The target is an RNase A-like domain-containing protein from Pandoraea pulmonicola.

Target sequence, possibly one domain of the protein: MSEEDLANRLATSNVSSASTFADRATAETAVSAAVNSNKPAIQSYLSGKSSGYLAIEYTSPTPVGTSLNRGATSATSVNNVRVVITKDPTMSTSYRIVTGYPYQ

Starting nanobody, numbered sequentially along the chain: QVQLVETGGGLVQAGGSLRLSCATSGFDLGLFDTGWYRQAPGKERELVASIDTFGKTYYADSVKGRFTISRDNAKNTISLEMNSLKPDDTAVYYCNIEDPGDDFRTNWGQGTQVTVSS

Computed backbone of the complex, before any changes:
């Protein structure tokens, strides 16, 4: 996704930054790493009584995508990944991913 | 179920004030970016004000200094205080919730009408 595409997303949304993974394979690897790095937190969340969402984070040793902050003139390469999950008893994992994105 | 309900609109004279409220349910408000949009007849919907997960705010130039967005995570509400209202502020106002990766966005609700008479 180009810097122009990120700028267009900022123009049409309320987000403070627009971000994209470098490609699908990078996104899948980054999301899997975030899940694997946070297994105890996920298990605690699933066994608890919360009906809300859980945010988990992972910092990759290499860039995973780009982010353009609102008001900035250029996008930056970023290493951080945030994944938001919710409980979902219909899934074999008992949760589903609501969203995942790289961030600065 | 993520549900958004906008309230607080009405008819007000120029120079007046209104407070819009967006009631949210079905998620943790603090995990997402939130904002208020408006759409006047025959115009595209435009972002008016936003507040991100860290509390950082943005305002459209046309409303800076007059409007204030706030978020109350405990009450699951997003508010827009509108002061010094002008006829050009007349529109239907909508709240929405999104994320930086464009993978999550709530559906547009019915909105709340704000009409500012001269």
């Amino acid at each position: 996704m180009s810097e122009e595409d990120l700028a267009n997303r900022l123009a049409t949304s309320n987000v403070s930054s627009a971000s994209t993974f470098a490609d699908r394979a990078t996104a899948e690897t980054a999301v899997s790493a975030a899940v694997n790095s946070n297994k105890p937190a996920i298990q605690s969340y699933l066994s608890g009584k919360s009906s809300g969402y859980l945010a988990i984070e992972y910092t990759s040793p290499t860039p995973v995508g780009t982010s353009l902050n609102r008001g900035a003139t250029s996008a930056t390469s970023v290493n951080n990944v945030r994944v938001v999950i919710t409980k979902d008893p219909t899934m074999s994992t008992s949760y589903r991913i609501v969203t995942g994105y790289p961030y600065q | 179920q993520v549900q958004l309900v906008e309230t607080g609109g009405g008819l007000v004279q120029a120079g007046g004030s209104l407070r819009l409220s967006c009631a949210t349910s079905g998620f943790d408000l603090g995990l997402f970016d939130t904002g208020w949009y408006r759409q006047a007849p025959g115009k595209e919907r435009e972002l008016v004000a936003s507040i991100d997960t860290f509390g950082k705010t943005y305002y459209a130039d046309s409303v800076k200094g007059r409007f204030t967005i706030s978020r109350d995570n405990a009450k699951n509400t997003i508010s827009l205080e509108m002061n010094s209202l002008k006829p050009d502020d007349t529109a239907v106002y909508y709240c929405n919730i999104e994320d930086p990766g464009d993978d999550f966005r709530t559906n547009w609700g019915q909105g709340t009408q704000v009409t500012v008479s001269s």

All structures and binding outcomes here are predictions from modeled target–binder complexes, not measurements.

The first design changed phenylalanine 104 to tryptophan in CDR3, where the phenyl ring rested against the target's Val98. Carrying this mutation, the nanobody was probably a weaker binder than the incumbent, which at this point was the starting sequence. The model could not place it reliably, so there were no new contacts to read. The larger indole may have fitted poorly beside that valine.

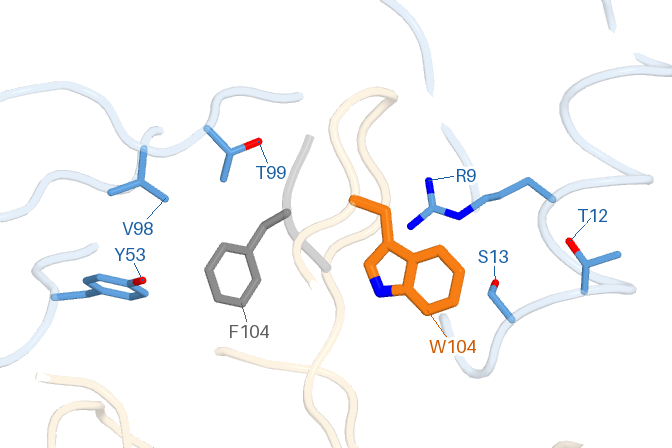
Phenylalanine 104 to tryptophan near the target's Val98 and Thr99, with the old side chain gray, the new one orange and target residues blue. Dashes in these pictures mark polar contacts in a single prediction; the text goes by what most predictions agree on, which may be fewer bonds.

Next came phenylalanine 32 to tyrosine and glycine 35 to serine, around CDR1. Phe32 lay against the target's Tyr53, while Gly35 only grazed the target's Asn14. Here's the deal with this variant: it was predicted to bind worse. No trustworthy complex emerged. Each mutation added a hydroxyl that might have been hard to accommodate, but their effects could not be separated.

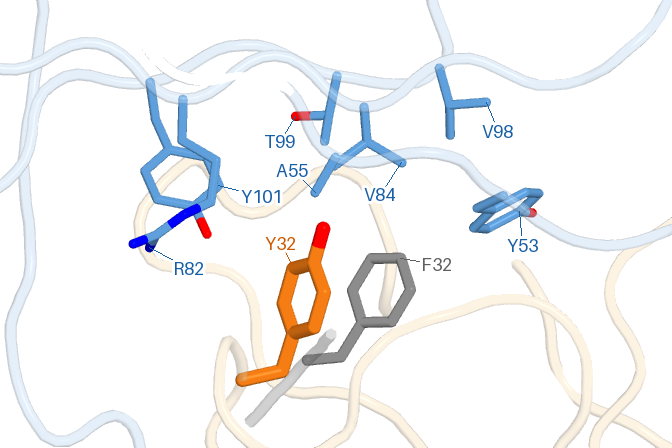
Phenylalanine 32 to tyrosine, with the target's Tyr53, Val84 and Val98.

Another design paired threonine 34 to serine in CDR1 with aspartate 99 to threonine in CDR3. Thr34 brushed the target's Asn14, and Asp99 hydrogen-bonded to the target's Thr99 while touching both it and Tyr101. In this variant, the predicted hold on the target was stronger, and both mutations were carried forward.

Ser34 stayed marginal. The binder's new Thr99 kept the Tyr101 contact and bonded through its backbone to the target's Arg9. The binder's Phe104 also reached the target's Thr99, although Glu98 lost its bond to the target's Asn14 backbone. A neutral side chain may have suited this uncharged stretch of strand better than a carboxylate, but neither mutation was tested alone.

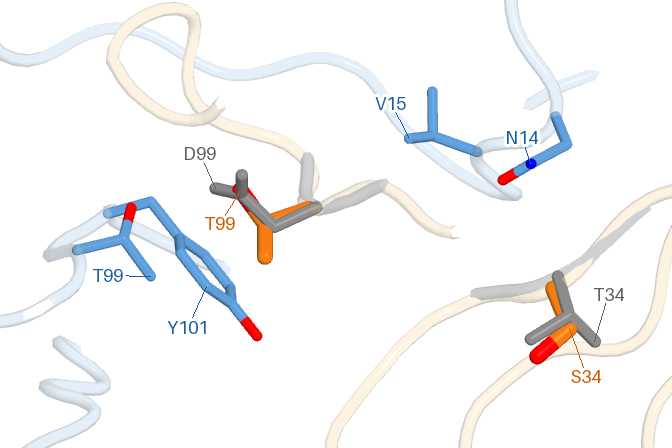
Aspartate 99 to threonine and threonine 34 to serine, with the target's Asn14, Thr99 and Tyr101.

Then came phenylalanine 27 to tyrosine in CDR1 and proline 100 to isoleucine in CDR3. Phe27 touched the target's Tyr53. Pro100 sat against the target's Tyr101, with its backbone hydrogen-bonded to Arg9 and to the backbone of Ser19. Carrying these mutations, the binder was expected to attach far less firmly. Its position was unresolved. Proline restricts the backbone, so replacing it might have loosened that part of CDR3, though the tyrosine could also have contributed.

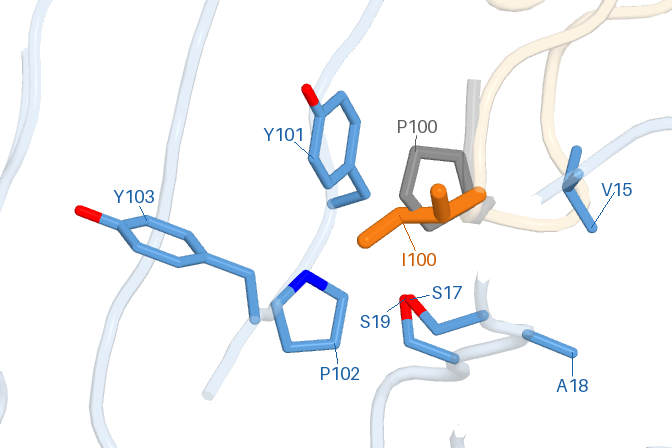
Proline 100 to isoleucine, with the target's Ala18, Ser19 and Tyr101.

The next pair was phenylalanine 32 to methionine and glycine 101 to asparagine. Phe32 contacted the target's Tyr53, and the backbone of Gly101, in CDR3, bonded to the target's Arg9. With these, the nanobody was probably a much weaker binder than the incumbent. The model settled on no clear arrangement. Losing a flat ring beside the tyrosine and losing glycine's backbone freedom were both plausible causes.

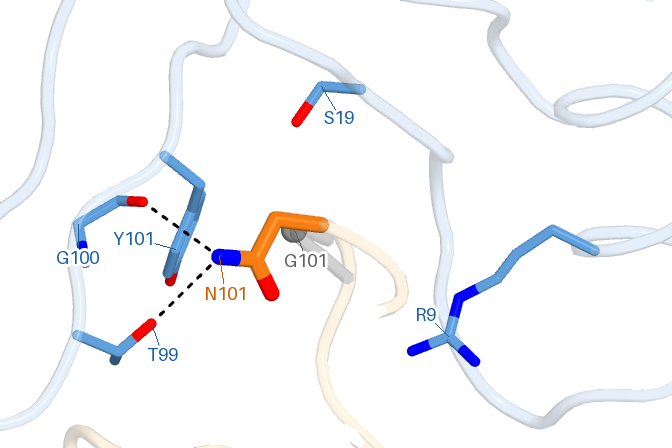
Glycine 101 to asparagine, with the target's Arg9, Ser19 and Tyr101.

Within CDR1, one design combined leucine 31 to methionine with aspartate 33 to tyrosine. Leu31 lay along the target's Tyr53, Leu54 and Ala55, while Asp33 touched the target's Val15 and bonded to the Ser16 backbone. The predicted result was much worse binding, with no dependable complex to inspect. A bulky ring in place of a short carboxylate may have crowded the target's loop, though the methionine's share was unknown.

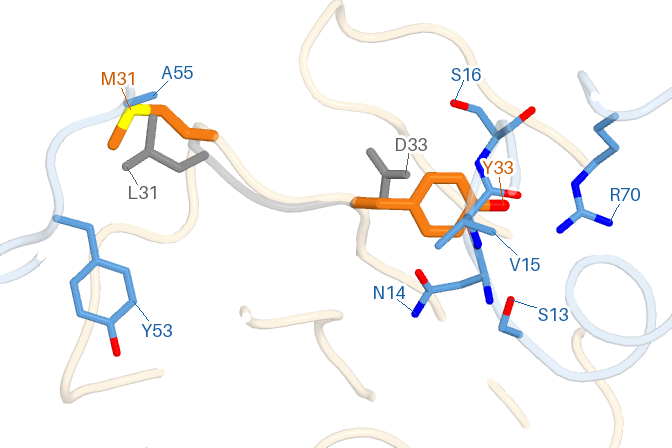
Leucine 31 to methionine and aspartate 33 to tyrosine, laid onto the earlier design's pose near the target's Val15, Ser16 and Tyr53.

A single mutation followed, threonine 53 to serine, at a CDR2 position with no consistent target contact. In this variant, the modeled hold on the target was stronger, and it became the incumbent.

Ser53 hydrogen-bonded to the target's Arg82. The binder's Glu98 now bonded to both the side chain and backbone of the target's Asn14, and the two Thr99 residues, one on each chain, bonded to each other. Meanwhile, the binder's Asp33 lost its bond to the target's Ser16, and Phe104 left the target's Thr99. Dropping the methyl group probably freed the hydroxyl to face the arginine.

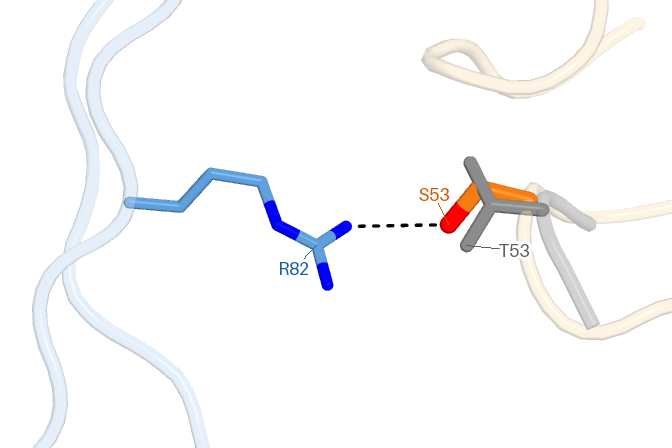
Threonine 53 to serine, with the target's Arg82.

Phenylalanine 27 to tyrosine then returned alongside glutamate 98 to threonine. Phe27 touched the target's Tyr53, and Glu98, in CDR3, lay against the target's Ser13 and Asn14 and hydrogen-bonded to the latter. Carrying this pair, the binder was predicted to attach less firmly.

Tyr27 preserved the ring contact, and the binder's Ser34 gained a backbone bond to the target's Asn14. Thr98 still bonded to that asparagine, but reached neither its backbone nor Ser13. The shorter reach seemed the likelier problem, although it was not isolated.

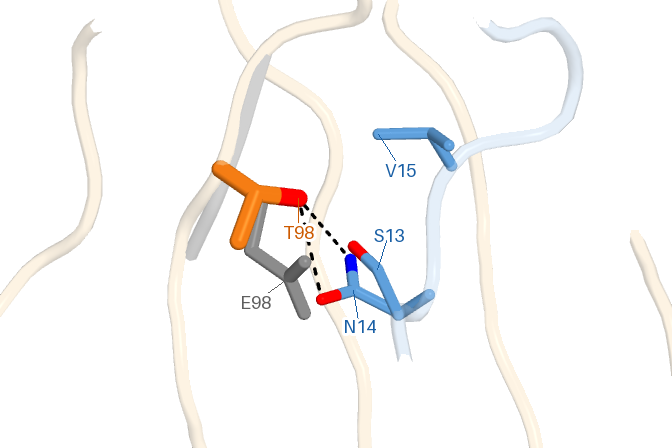
Glutamate 98 to threonine, with the target's Ser13, Asn14 and Val15.

Another CDR3 design made glutamate 98 to asparagine and proline 100 to histidine. The glutamate engaged the target's Ser13 and Asn14, and the proline met its Arg9, Ser19 and Tyr101. This was probably a far weaker binder than the incumbent, and it could not be positioned with any certainty. Shortening one residue while removing the other's backbone constraint may have disturbed both sets of contacts.

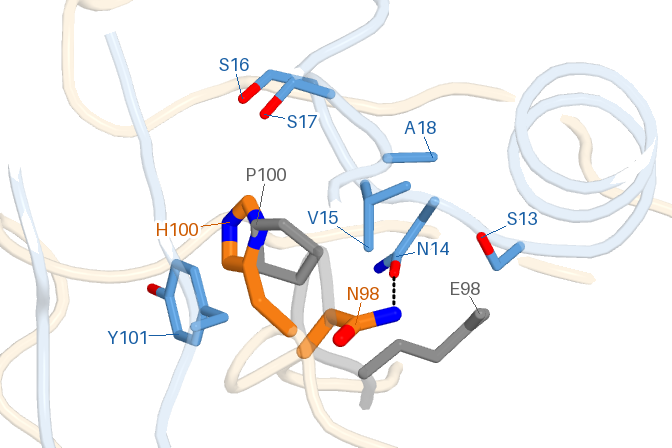
Proline 100 to histidine and glutamate 98 to asparagine, with the target's Ser13, Asn14 and Tyr101.

Proline 100 to alanine was tried with aspartate 103 to leucine. Pro100 had the contacts just described, while Asp103, also in CDR3, touched the target's Thr99 and hydrogen-bonded to it and to the Gly100 backbone. So here's the deal with this variant: its computed binding was much worse.

Ala100 kept the proline's contacts, but Leu103 hardly reached the target's Thr99. The bond between the two Thr99 residues disappeared, as did the salt bridge from the binder's Asp102 to the target's Arg9. A new contact between the binder's Phe54 and the target's Tyr103 did not compensate. Leucine's side chain cannot hydrogen-bond, which probably mattered, though the alanine may also have loosened the loop.

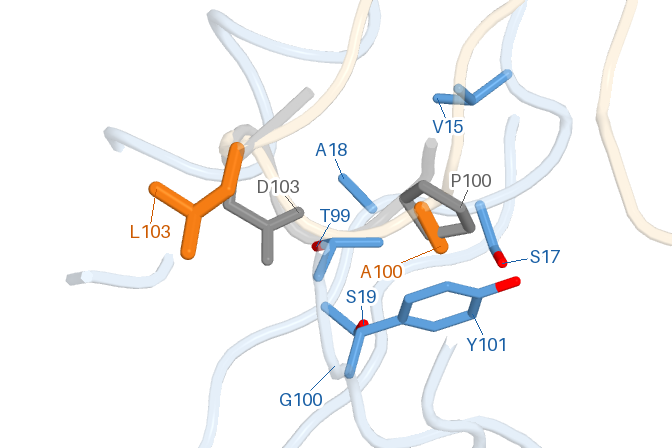
Proline 100 to alanine and aspartate 103 to leucine, with the target's Ser19, Thr99, Gly100 and Tyr101.

Next were phenylalanine 32 to tryptophan and asparagine 96 to histidine. Phe32 by now touched the target's Tyr53 and Val98, and the backbone of Asn96, at the base of CDR3, bonded to the target's Asn14. In this variant, the predicted hold was far weaker. No credible binding geometry came out. Both replacements were larger, so crowding was a reasonable guess.

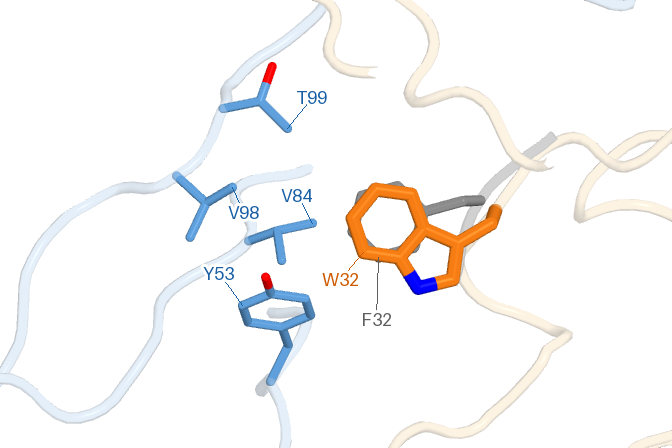
Phenylalanine 32 to tryptophan, with the target's Tyr53, Val84 and Val98.

Serine 50 to glycine was tested alone. This CDR2 serine sat against the target's Asn14 and hydrogen-bonded to its backbone. Carrying glycine, the binder was expected to attach less firmly.

Gly50 made only glancing contact. The binder's Asn96 and Glu98 each gave up a bond to the target's Asn14, and the Thr99 pair lost theirs, while framework Leu47 gained contact with the target's Ser13. The small hydroxyl apparently helped hold the asparagine's loop where other residues could engage it.

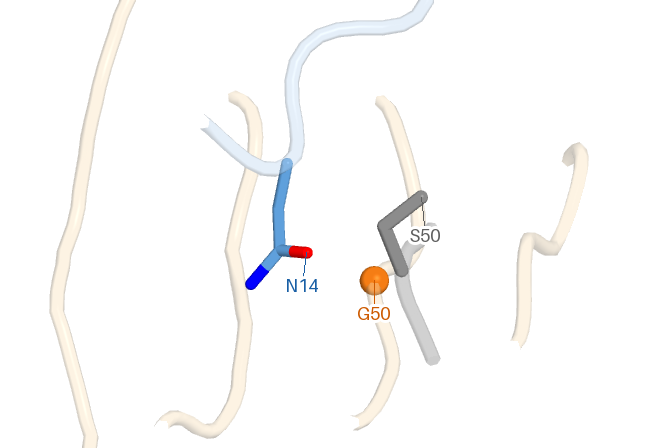
Serine 50 to glycine, with the target's Asn14.

The following design combined serine 34 to threonine, a reversion, with aspartate 102 to threonine in CDR3. Ser34 skimmed the target's Asn14, and Asp102 formed the salt bridge with Arg9 on a target helix. The nanobody was probably a weaker binder than the incumbent.

Thr34 remained peripheral, and Thr102 touched the target's Met1 instead of Arg9. The Thr99 pair separated, with the binder's Phe104 moving against the target's threonine, and framework Tyr37 left the target's Ser13. Losing the charge pair was the obvious suspect, though the reversion might have added to it.

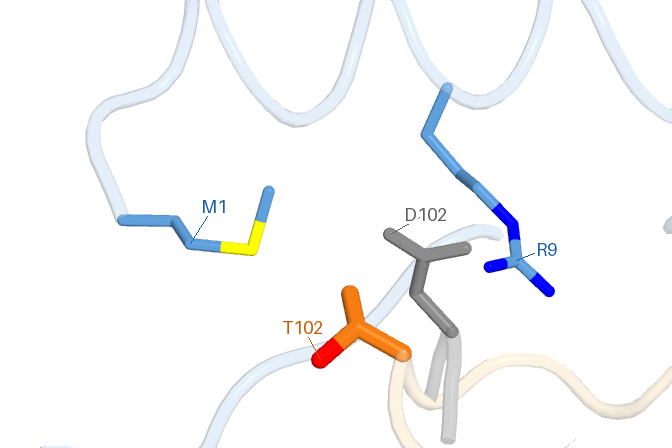
Aspartate 102 to threonine, with the target's Met1 and Arg9.

Then came serine 34 to alanine with aspartate 103 to asparagine. The serine was at the fringe of the target's Asn14, and the aspartate bonded to the target's Thr99 and Gly100. This variant was predicted to bind worse.

Ala34 was just as marginal, and Asn103 had no lasting contact. Again the binder's Phe104 gained the target's Thr99 and Tyr37 lost the target's Ser13. An amide may have been a less dependable hydrogen-bond acceptor here than a carboxylate, but the alanine could have contributed.

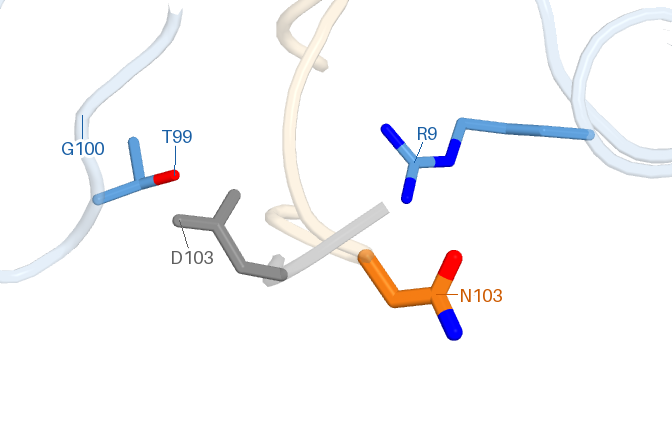
Aspartate 103 to asparagine, with the target's Arg9, Thr99 and Gly100.

Serine 53 to tryptophan was paired with isoleucine 97 to threonine. Ser53 bonded to the target's Arg82, while Ile97, in CDR3, scarcely met the target's Asn14. Here the modeled hold on the target was much weaker, and the binder's placement was uncertain. Tryptophan removed the hydroxyl and added considerable bulk, while the threonine might have unsettled the base of the loop.

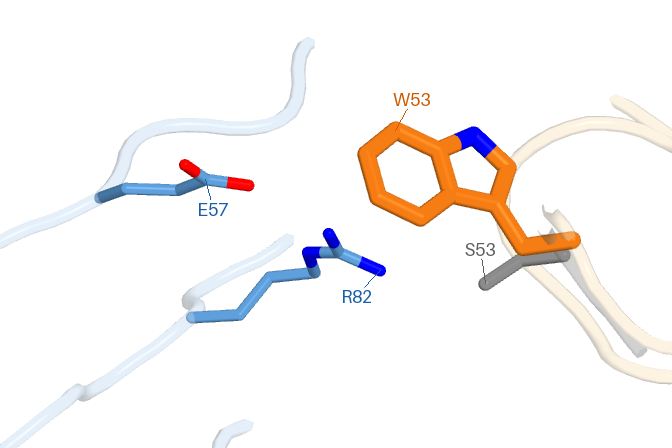
Serine 53 to tryptophan, laid onto the earlier design's pose beside the target's Glu57 and Arg82.

Aspartate 33 to isoleucine came on its own. In the incumbent, Asp33 simply touched the target's Val15. Carrying isoleucine, the binder was predicted to attach far less firmly, and no reliable complex formed in the model. That contact alone did not explain the result. Together with the earlier tyrosine design, it suggested that this spot beside a largely polar target loop disfavored bigger, greasier side chains.

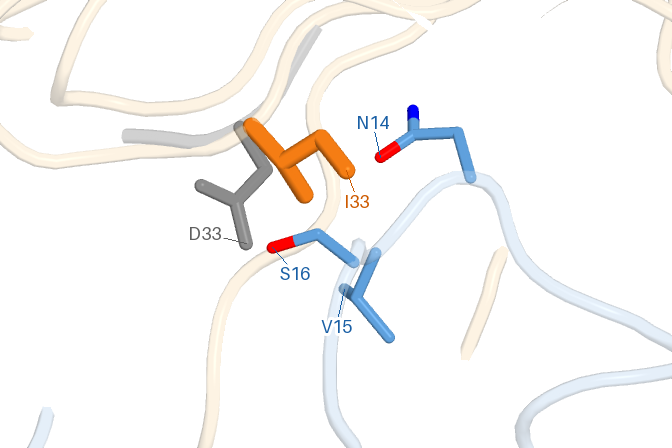
Aspartate 33 to isoleucine, laid onto the earlier design's pose near the target's Asn14, Val15 and Ser16.

Another design made serine 34 to valine and arginine 105 to proline. Ser34 grazed the target's Asn14, and Arg105, in CDR3, hydrogen-bonded to the backbone of the target's Thr12. This was probably a much weaker binder than the incumbent.

Val34 had no steady partner, and Pro105 lay against the target's Val98. The binder's Leu31 and Phe32 left the target's Tyr53, and Tyr37 left Ser13. The binder's N-terminus moved in, with Gln1 bonding to the target's Ser51 and Val2 touching Tyr53. Proline cannot donate a hydrogen bond and may have redirected CDR3, though the valine could also have shifted CDR1.

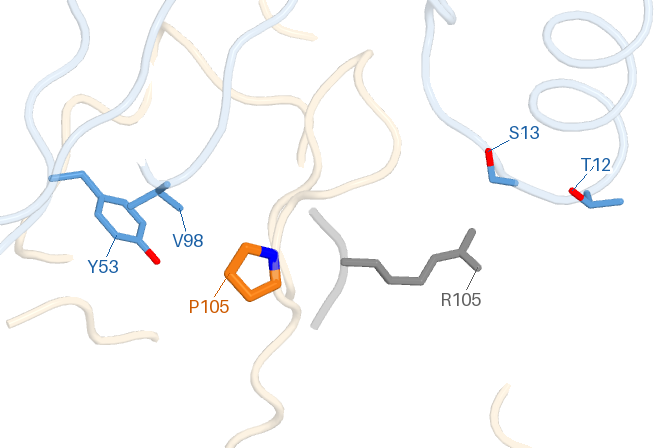
Arginine 105 to proline, with the target's Thr12, Tyr53 and Val98.

Next, glycine 30 to asparagine in CDR1 accompanied phenylalanine 54 to tryptophan in CDR2. Gly30 had no regular target contact, and Phe54 only just reached the target's Arg82. So here's the deal with this variant: it was predicted to bind better, and both mutations joined the incumbent.

Asn30 still had no steady contact, whereas Trp54 lay against the target's Arg82 and Tyr103. A broad indole suits both an arginine's flat charged group and an aromatic neighbor, making it the likelier contributor, although it was never tested alone.

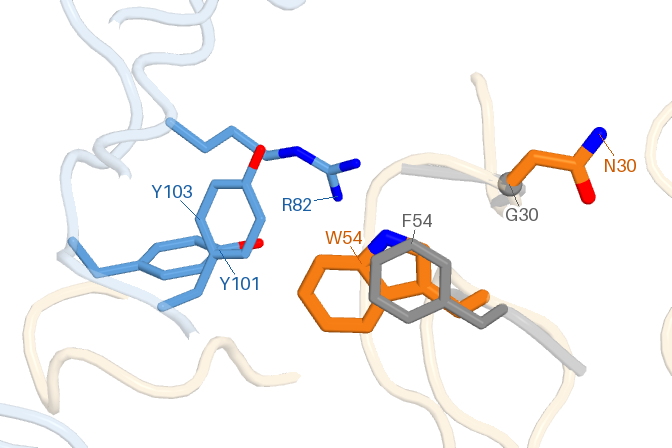
Phenylalanine 54 to tryptophan and glycine 30 to asparagine, with the target's Arg82, Tyr101 and Tyr103.

Glutamate 98 to arginine was then combined with aspartate 103 to asparagine. Glu98 touched the target's Ser13 and bonded to Asn14, while Asp103 bonded to the target's Thr99 and Gly100. In this variant, the predicted hold was far weaker.

Arg98 kept touching the loop but lost the hydrogen bonds, whereas Asn103 retained its bonds this time. The binder's Asp33 and Tyr37 gained bonds to the target's Asn14, and Leu47 reached Ser13. However, the binder's Phe32, Ser53 and Trp54 lost the target's Val98, Arg82 and Tyr103, respectively. Replacing an acceptor with a long, positive donor may have shifted the whole binder, with the asparagine's share unclear.

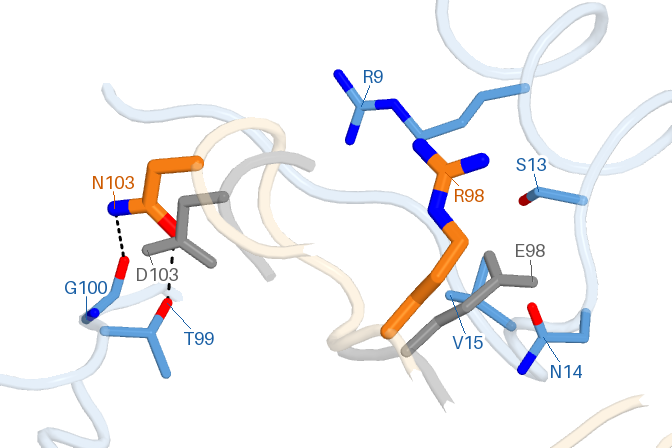
Glutamate 98 to arginine and aspartate 103 to asparagine, with the target's Ser13, Asn14, Thr99 and Gly100.

The best design overall carried glycine 30 to asparagine, threonine 34 to serine, threonine 53 to serine, phenylalanine 54 to tryptophan and aspartate 99 to threonine. Its interface was modeled with confidence, and it was predicted to bind far better than the starting nanobody.

Final sequence: QVQLVETGGGLVQAGGSLRLSCATSGFDLNLFDSGWYRQAPGKERELVASIDSWGKTYYADSVKGRFTISRDNAKNTISLEMNSLKPDDTAVYYCNIETPGDDFRTNWGQGTQVTVSS

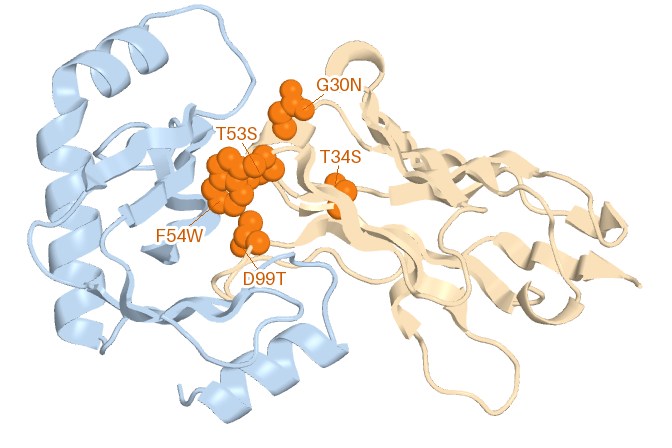
The whole final complex, with the target pale blue, the binder pale orange and side chains that differ from the start as orange spheres.

The predictions favored a binder that surrounded the target's Ser13–Ser16 loop with hydrogen-bonding groups: Tyr37, Ser50 and Glu98 at the target's Asn14, and Asp52 at its Ser16. Beside the target's Tyr53 and Val98, they favored keeping the binder's hydrophobic Phe27, Leu31, Phe32 and Phe104. At the target's Arg82 and Tyr103, they favored a small hydroxyl at binder position 53 and a large aromatic at 54.

In CDR3, the favored pattern was neutral Thr99 followed by Pro100 and Gly101, then Asp102 for the target's Arg9, Asp103 for its Thr99 and Gly100, and Arg105 for its Thr12 backbone.

Single mutations argued against a bigger ring at binder position 104, isoleucine at 33 and removing the hydroxyl at 50. Paired mutations argued, less directly, against replacing the CDR3 acids at 98, 102 and 103, swapping out Phe32 or Pro100, and moving proline into or out of CDR3. Overall, the predictions favored preserving this polar network and adding contact where the binder had only just reached the target.